User: The target is a Mov34/MPN/PAD-1 family protein from Microbacterium.

Target sequence: MSWTVGITQGALTSIRTIIARSDPTLETGGALFGHENALVITSASAPGPNAVHQPGYFLRDLEYTQLAADRAHKVDRSQWIGEWHTHPNGPPEPSPLDLNTYISHLVDLELRFHRFIALIGSPNPRPHLSVWVLAQSPDGIELHRAALALTATDQGSRNQMPPGEATEVQHRS

Starting nanobody, numbered sequentially along its chain: QLQLVESGGGLVQAGGSMRLSCAASRNVATDFMGWHRQAPGKQRELVAKIGPDGTSYADSVKGRFTISRDNTKNTVYLQMNSLKVEDTAVYYCAALSYVSLKYYWGQGTQVTVSS

Backbone model:
Amino acid sequence: MSWTVGITQGALTSIRTIIARSDPTLETGGALFGHENALVITSASAPGPNAVHQPGYFLRDLEYTQLAADRAHKVDRSQWIGEWHTHPNGPPEPSPLDLNTYISHLVDLELRFHRFIALIGSPNPRPHLSVWVLAQSPDGIELHRAALALTATDQGSRNQMPPGEATEVQHRS
Amino acid sequence: QLQLVESGGGLVQAGGSMRLSCAASRNVATDFMGWHRQAPGKQRELVAKIGPDGTSYADSVKGRFTISRDNTKNTVYLQMNSLKVEDTAVYYCAALSYVSLKYYWGQGTQVTVSS
Repeated sequence: MSWTVGITQGALTSIRTIIARSDPTLETGGALFGHENALVITSASAPGPNAVHQPGYFLRDLEYTQLAADRAHKVDRSQWIGEWHTHPNGPPEPSPLDLNTYISHLVDLELRFHRFIALIGSPNPRPHLSVWVLAQSPDGIELHRAALALTATDQGSRNQMPPGEATEVQHRS
Repeated sequence: QLQLVESGGGLVQAGGSMRLSCAASRNVATDFMGWHRQAPGKQRELVAKIGPDGTSYADSVKGRFTISRDNTKNTVYLQMNSLKVEDTAVYYCAALSYVSLKYYWGQGTQVTVSS
């Protein structure tokens, strides 16, 4: 296994909580935020109230997701780096429709992705998550199944310090 | 096997216009099609892309270049207006298949913009 995607405990718990609360026969999902060069997921969005949920299709609430992106950026300067969704009746692999969507983001000249992270949950017969990285290369798009690993967390010191804090804490972005 | 054949290149004066064509040997309606260019001594760069979700452009060509396709002819076009000397390059048509995840390339067509 040559690729590893880091995830914070908070992001992982958030995704699992959303899946646990969702109709297990319908797809659910959201956006992934973090740091593209490090391949680290620091937070994930919920689907939003206007998302579309179907047994084989998911479309996130765009306005809700944009607000979630703004919040994530304010917290830790993270950016949109990928998406997550579930396959209640399918394998834990990107579908042809998923690949079309991911590739469209990766080749979009305004979005400027070098890599795109896809996290796919399979709630049945038992919950598990698979993570995939799409990367540009001279020959095409590389699709890699990656290991999902908990990041050594620095949650208190990596977040914005409250106003008026007397001690500066080293901030990493 | 996908084959791509570019045409329409040549010599043009700065400020002029030119249209490139890329004929594909099969239906490419679901592929991501693009025009790339490579100037002497430079790395090849994507300048315009068209896919099922729409189009996008490099900053250096926005407002001057337009990519389009005619799926009934399996052909992709690049309309280049307000050409500049720095647009001088070999222009390559490329297809990216979402099934194979591989690029297929044409042989390229030379565009030379003279001052």

Reply: Nothing here comes from an assay; structures and binding effects alike are model predictions.

User: Can the Tyr103Asp mutant out-bind the starting nanobody, our first reference?

Reply: No, it is predicted to fall short. In the binder's CDR3, Tyr103 rests against target Asp139 and Gly140 and forms a backbone-to-backbone hydrogen bond with Asp139. The mutant has no reliable pose, but an aspartate here would plausibly repel Asp139.

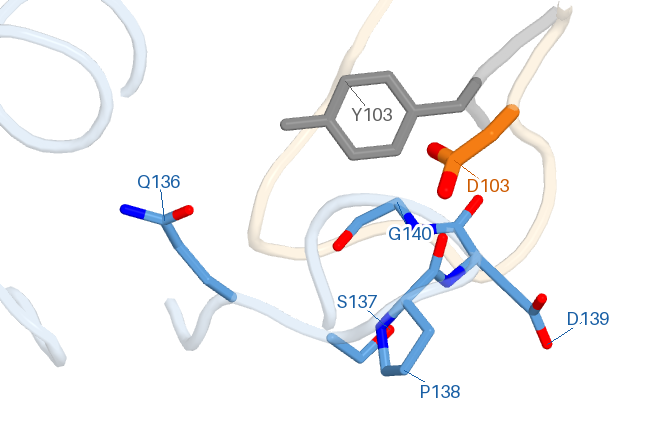
Tyr103Asp overlaid on the reference pose near target Gln136 to Gly140, with the old side chain gray, the new orange and the target blue. In every panel, a dashed line is a polar contact in that particular model; the text goes by what most predictions agree on, which may be fewer bonds.

User: Is the Pro52Lys, Ser56Asn mutant a stronger binder than the reference?

Reply: No, it is predicted to be weaker. In CDR2, Pro52 only grazes target Asn100, while Ser56 hydrogen-bonds to the backbone of target Leu109. The mutant cannot be placed confidently, and neither mutation can be singled out.

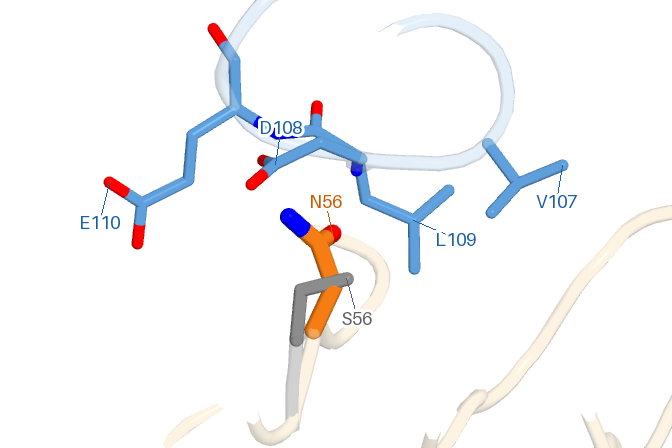
Ser56Asn overlaid on the reference pose beside target Val107 to Glu110.

User: How does Phe32Tyr stack up against the reference?

Reply: Behind it in predicted binding. Phe32 in CDR1 lies against target helix residues Asn100, Ile103, Ser104 and Val107. The mutant's pose is uncertain, but the added hydroxyl may be costly to bury there.

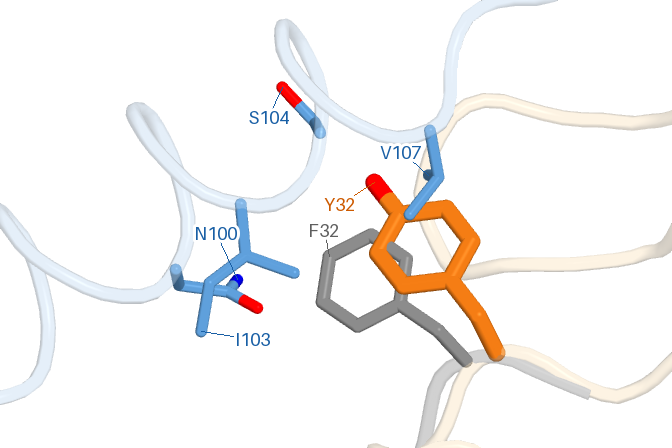
Phe32Tyr beside target Asn100, Ile103, Ser104 and Val107.

User: My colleague thinks Leu101Ile binds more poorly than the reference. Is that true?

Reply: Yes, the prediction agrees. Leu101 in CDR3 touches target Ile141, and their backbones share a hydrogen bond. No dependable pose emerges for isoleucine, whose branching nearer the backbone may fit this strand poorly.

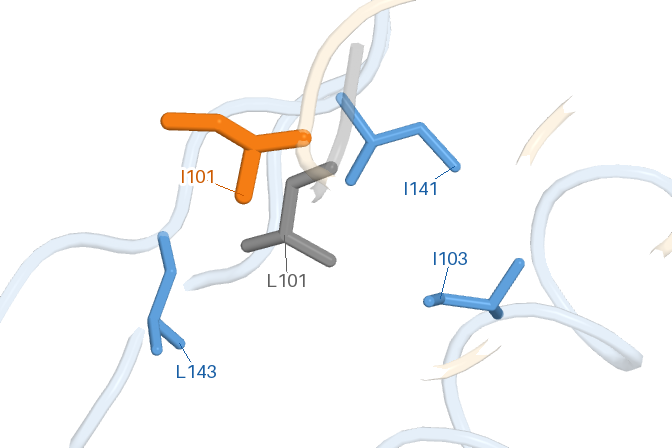
Leu101Ile beside target Ile103, Ile141 and Leu143.

User: I'm tempted to drop the Ser56Asn, Tyr103Arg mutant. Would I miss a better binder?

Reply: Yes, keep it; predicted binding is far better, and it becomes the reference. Asn56 retains the bond to target Leu109 and adds one to Asp108. Arg103 keeps the backbone pairing with target Asp139 and adds hydrogen bonds to Gln136 and the Ser137 backbone. Its long, positive side chain plausibly suits this acidic turn.

Elsewhere, binder Trp105 bonds to the backbone of target Pro138, and binder Leu96 and Tyr98 reach target Gly140 and Asn100, respectively. Binder Asp53 loses its bond to target Ser104. This mutant alone cannot divide the credit.

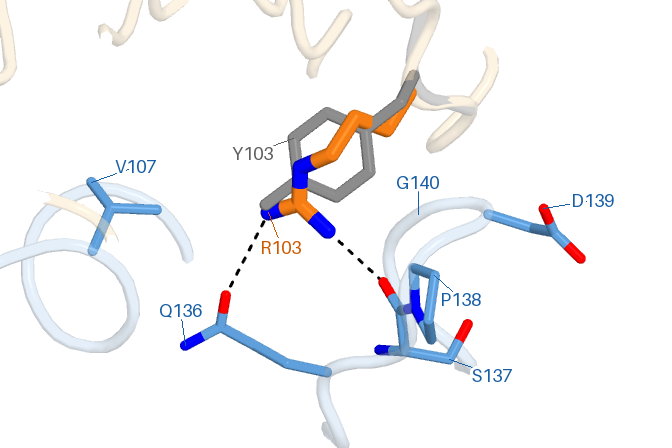
Tyr103Arg beside target Gln136 to Gly140.

User: True or false: Leu101Phe with Arg103Phe strengthens binding.

Reply: False; predicted binding gets much weaker, with no trustworthy pose. Phenylalanine cannot supply arginine's side-chain hydrogen bonds, and a ring at binder position 101 may crowd target Ile141 and Leu143, where leucine fits. Either could be responsible.

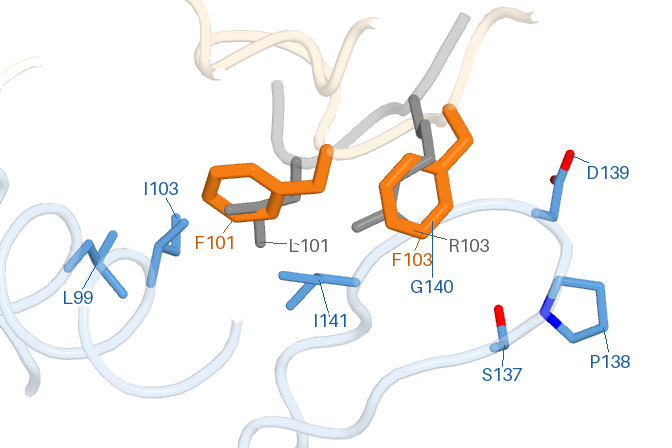
Leu101Phe and Arg103Phe near target Leu99, Ile103 and Ser137 to Ile141.

User: Can the Lys49Ile, Val99Leu mutant out-bind the reference?

Reply: Yes, it is predicted to, and both mutations carry forward. In CDR2, Ile49 touches target Val107 as lysine does, but brings no charge to that nonpolar surface. In CDR3, Leu99 reaches target Pro96, whereas valine has no steady contact. Better hydrophobic matching at either site could explain the gain. Meanwhile, binder Arg103 shifts its packing from target Pro138 to Gly140, and binder Asp53 leaves target Ser104.

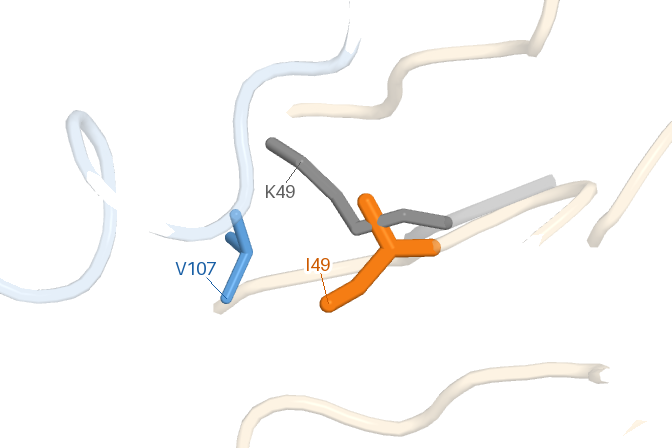
Lys49Ile beside target Val107.

User: Is the Asn56Ser mutant a stronger binder than the reference?

Reply: Yes, it is predicted to be stronger and becomes the reference. Serine keeps the bond to the target Leu109 backbone, giving up asparagine's packing and its bond to target Asp108. The contacts do not explain the gain. The result does suggest that Tyr103Arg drives the earlier improvement it shares with Ser56Asn.

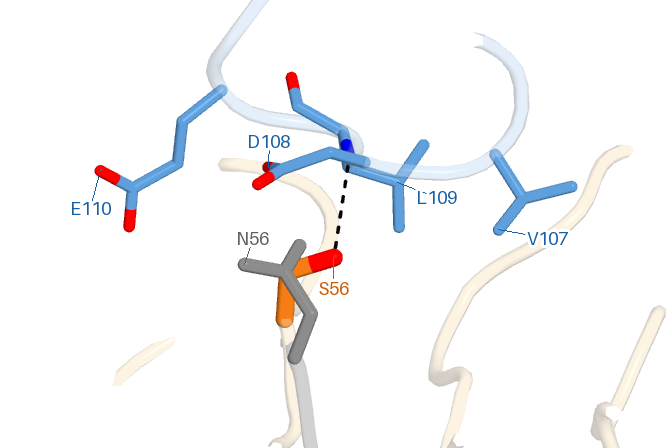
Asn56Ser beside target Val107 to Glu110.

User: How does Leu101Trp stack up against the reference?

Reply: Far behind it in predicted binding. Tryptophan keeps leucine's contacts with target Ile141 and Leu143 and also reaches target Leu99 and Ile103. However, binder Tyr98 and Leu99 both lose target Pro96, and binder Phe32 loses target Asn100. The bulky ring may gain its own contacts by pushing other residues off the helix.

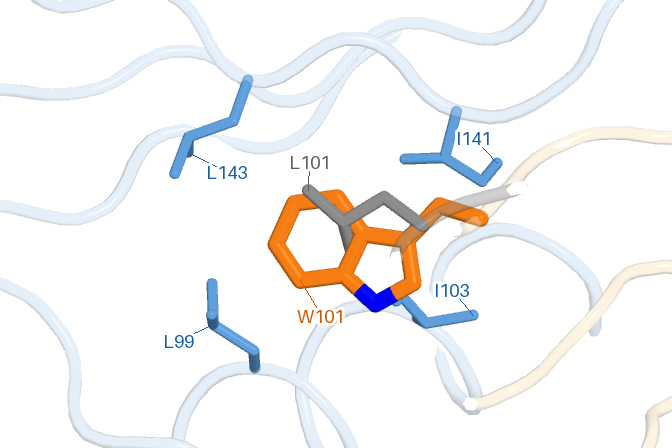
Leu101Trp among target Leu99, Ile103, Ile141 and Leu143.

User: Is it true, as my colleague thinks, that Tyr57Glu with Leu101Ile binds more poorly?

Reply: Yes, far more poorly in the prediction, and without a reliable pose. Tyr57 in CDR2 only brushes target Leu109, while binder Leu101 sits against the target strand. Leu101Ile is already unfavorable alone, but the glutamate may add to the loss.

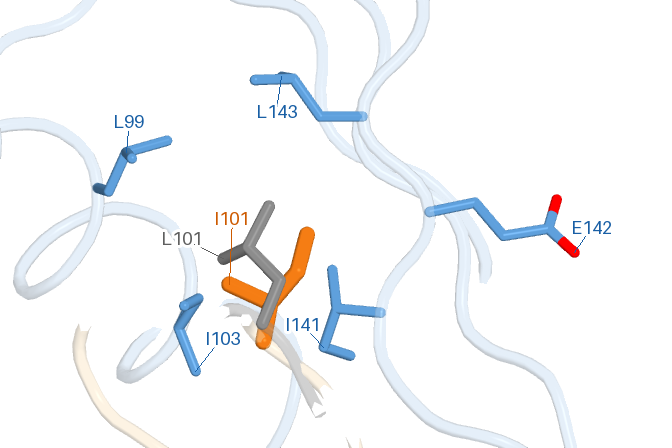
Leu101Ile near target Leu99, Ile103 and Ile141 to Leu143.

User: Would dropping the Ser56His, Ala58Ile mutant mean missing a better binder?

Reply: No, drop it; predicted binding declines sharply. His56 trades serine's bond to the target Leu109 backbone for contact with target Val107 and a bond to Asp108. Ile58, also in CDR2, presses on Leu109, which alanine hardly reaches. Binder Asp59 loses its salt bridge to target Arg112, so the larger pair may displace this segment.

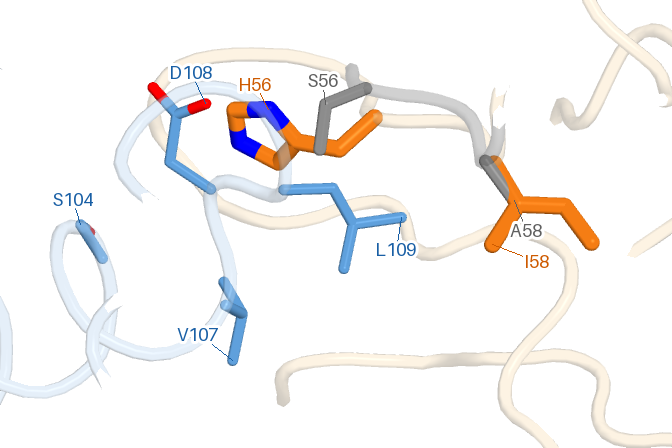
Ser56His and Ala58Ile near target Ser104, Val107, Asp108 and Leu109.

User: True or false: Ile49Lys with Ser100Thr strengthens binding.

Reply: False; modelled binding gets weaker. Lys49 still touches target Val107, and neither serine nor threonine at CDR3 position 100 makes lasting contact. Binder Asp53 now meets target Ser104 and approaches the like-charged target Asp108. That repulsion, or lysine's charge beside Val107, may contribute, though a threonine effect cannot be excluded.

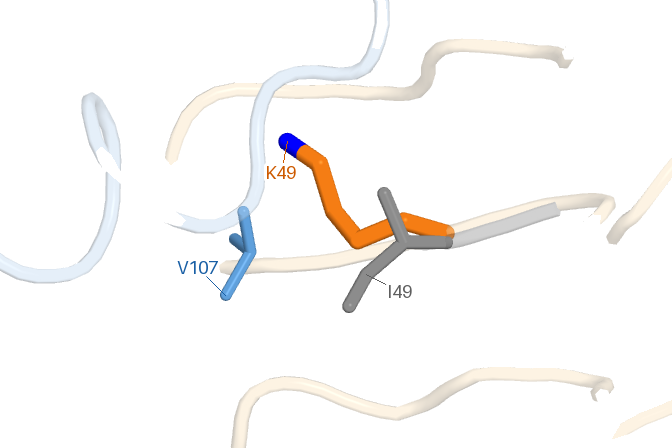
Ile49Lys beside target Val107.

User: Can the Phe32Thr, Ser56Asn mutant out-bind the reference?

Reply: No, it is predicted to fall far short, and its placement is uncertain. Threonine is probably too small to cover the target helix from Asn100 to Val107 as phenylalanine does. Asparagine also trails serine at binder position 56, so both mutations may contribute.

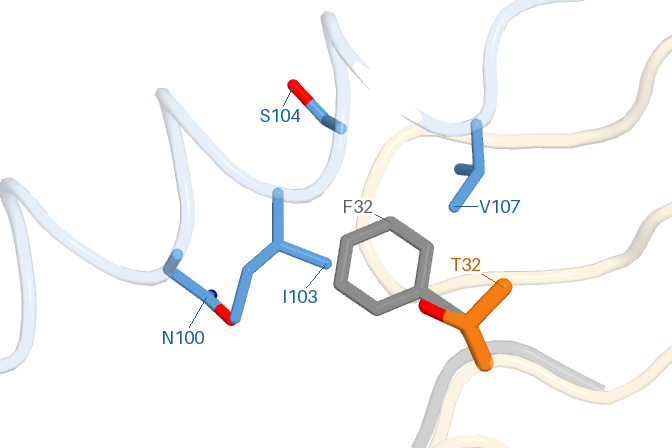
Phe32Thr beside target Asn100, Ile103, Ser104 and Val107.

User: Is the Ile49Lys, Leu99Ser mutant a stronger binder than the reference?

Reply: No, it is expected to be much weaker. Lys49 stays against target Val107, but Ser99 loses leucine's contact with target Pro96, and binder Arg103 leaves target Gly140. The drop exceeds that of the other Ile49Lys mutant, suggesting that nonpolar reach at binder position 99 matters.

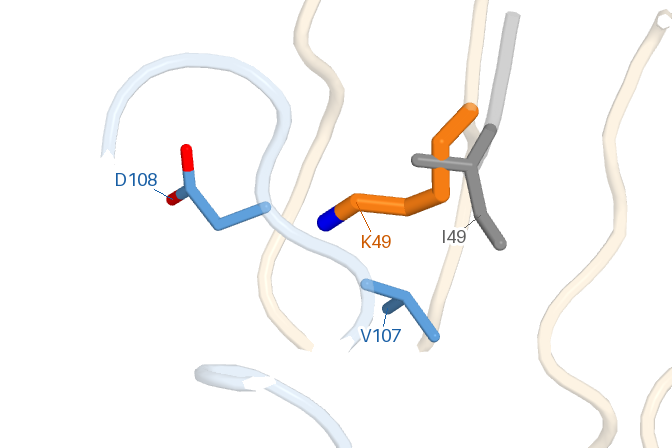
Ile49Lys beside target Val107 and Asp108.

User: How does Leu99Ser with Arg103Tyr stack up against the reference?

Reply: Far behind it in computed binding. Ser99 again loses target Pro96. Tyr103 preserves the backbone pairing with target Asp139 but lacks arginine's bonds to Gln136 and Ser137. Binder Trp105 also loses its bond to target Pro138, and binder Leu96 its contact with target Gly140. Both mutations probably cost something.

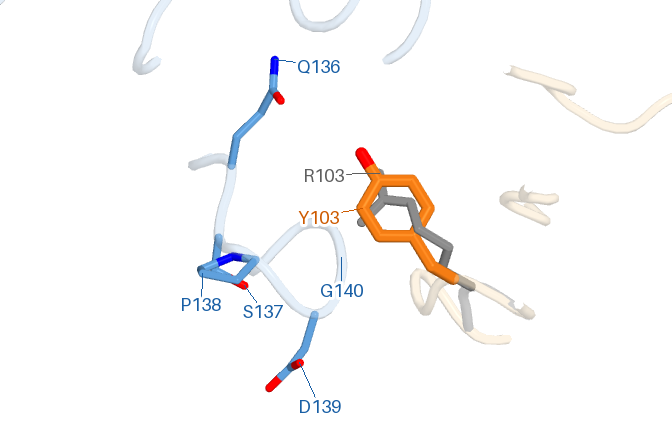
Arg103Tyr near target Gln136 to Gly140, with the reference overlaid on the mutant's pose.

User: My colleague expects Ile49Leu to bind more poorly than the reference. What is your opinion?

Reply: Predicted binding is comparable, so the reference keeps Ile49. Both side chains rest on target Val107, which seems to accept either shape of aliphatic partner.

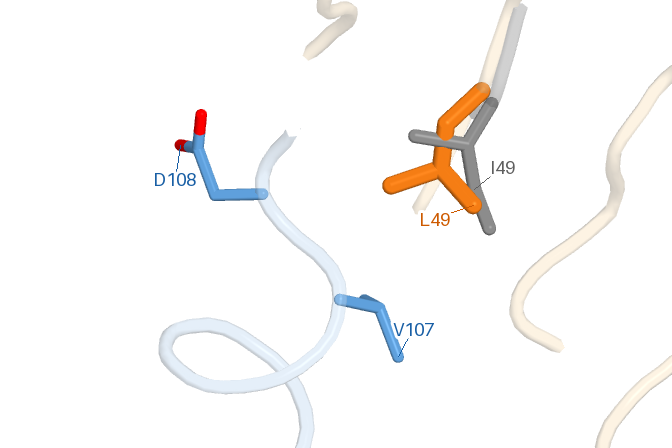
Ile49Leu beside target Val107 and Asp108.

User: I'm tempted to drop Tyr98His. Would I miss a better binder?

Reply: No, it is predicted to bind about the same, and Tyr98 stays. Either ring at this CDR3 position lies against target Pro96 and Asn100, suggesting that tyrosine's hydroxyl is dispensable.

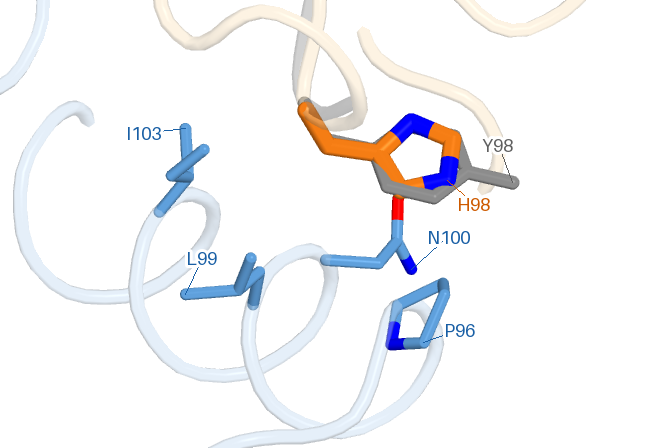
Tyr98His near target Pro96, Leu99, Asn100 and Ile103.

User: Which design ranks best overall, and what does this target want from a binder?

Reply: The best carries Lys49Ile, Val99Leu and Tyr103Arg, with position 56 back at serine, and is predicted to bind far better than the start.

Final sequence: QLQLVESGGGLVQAGGSMRLSCAASRNVATDFMGWHRQAPGKQRELVAIIGPDGTSYADSVKGRFTISRDNTKNTVYLQMNSLKVEDTAVYYCAALSYLSLKRYWGQGTQVTVSS

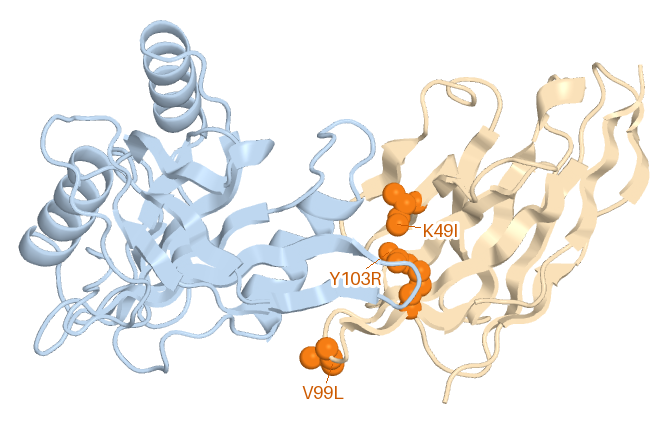
The final complex, with the target pale blue, the binder pale orange and the side chains that differ from the start as orange spheres.

Along the target's Gln136 to Leu143 segment, the predictions favor backbone pairing through binder positions 101 and 103. They prefer leucine at 101 over isoleucine or tryptophan, and arginine at 103 for its apparent ability to hydrogen-bond around the turn. Binder Leu96 and Trp105 support this patch but are never varied.

Against the target helix, they favor nonpolar or ring-shaped binder side chains: phenylalanine at 32, isoleucine or leucine at 49, tyrosine or histidine at 98, and leucine at 99, although the gains at 49 and 99 are never isolated. At the following target loop, they favor a small binder Ser56 bonded to the backbone of target Leu109, which binder Leu46 also touches. Binder Asp59 and Lys62 form salt bridges with target Arg112 and Glu110, respectively.

The predictions argue against aspartate at binder position 103, tyrosine at 32, and extra bulk at 101 or at 56 and 58 together. A larger side chain can add contacts of its own while the interface as a whole fares worse.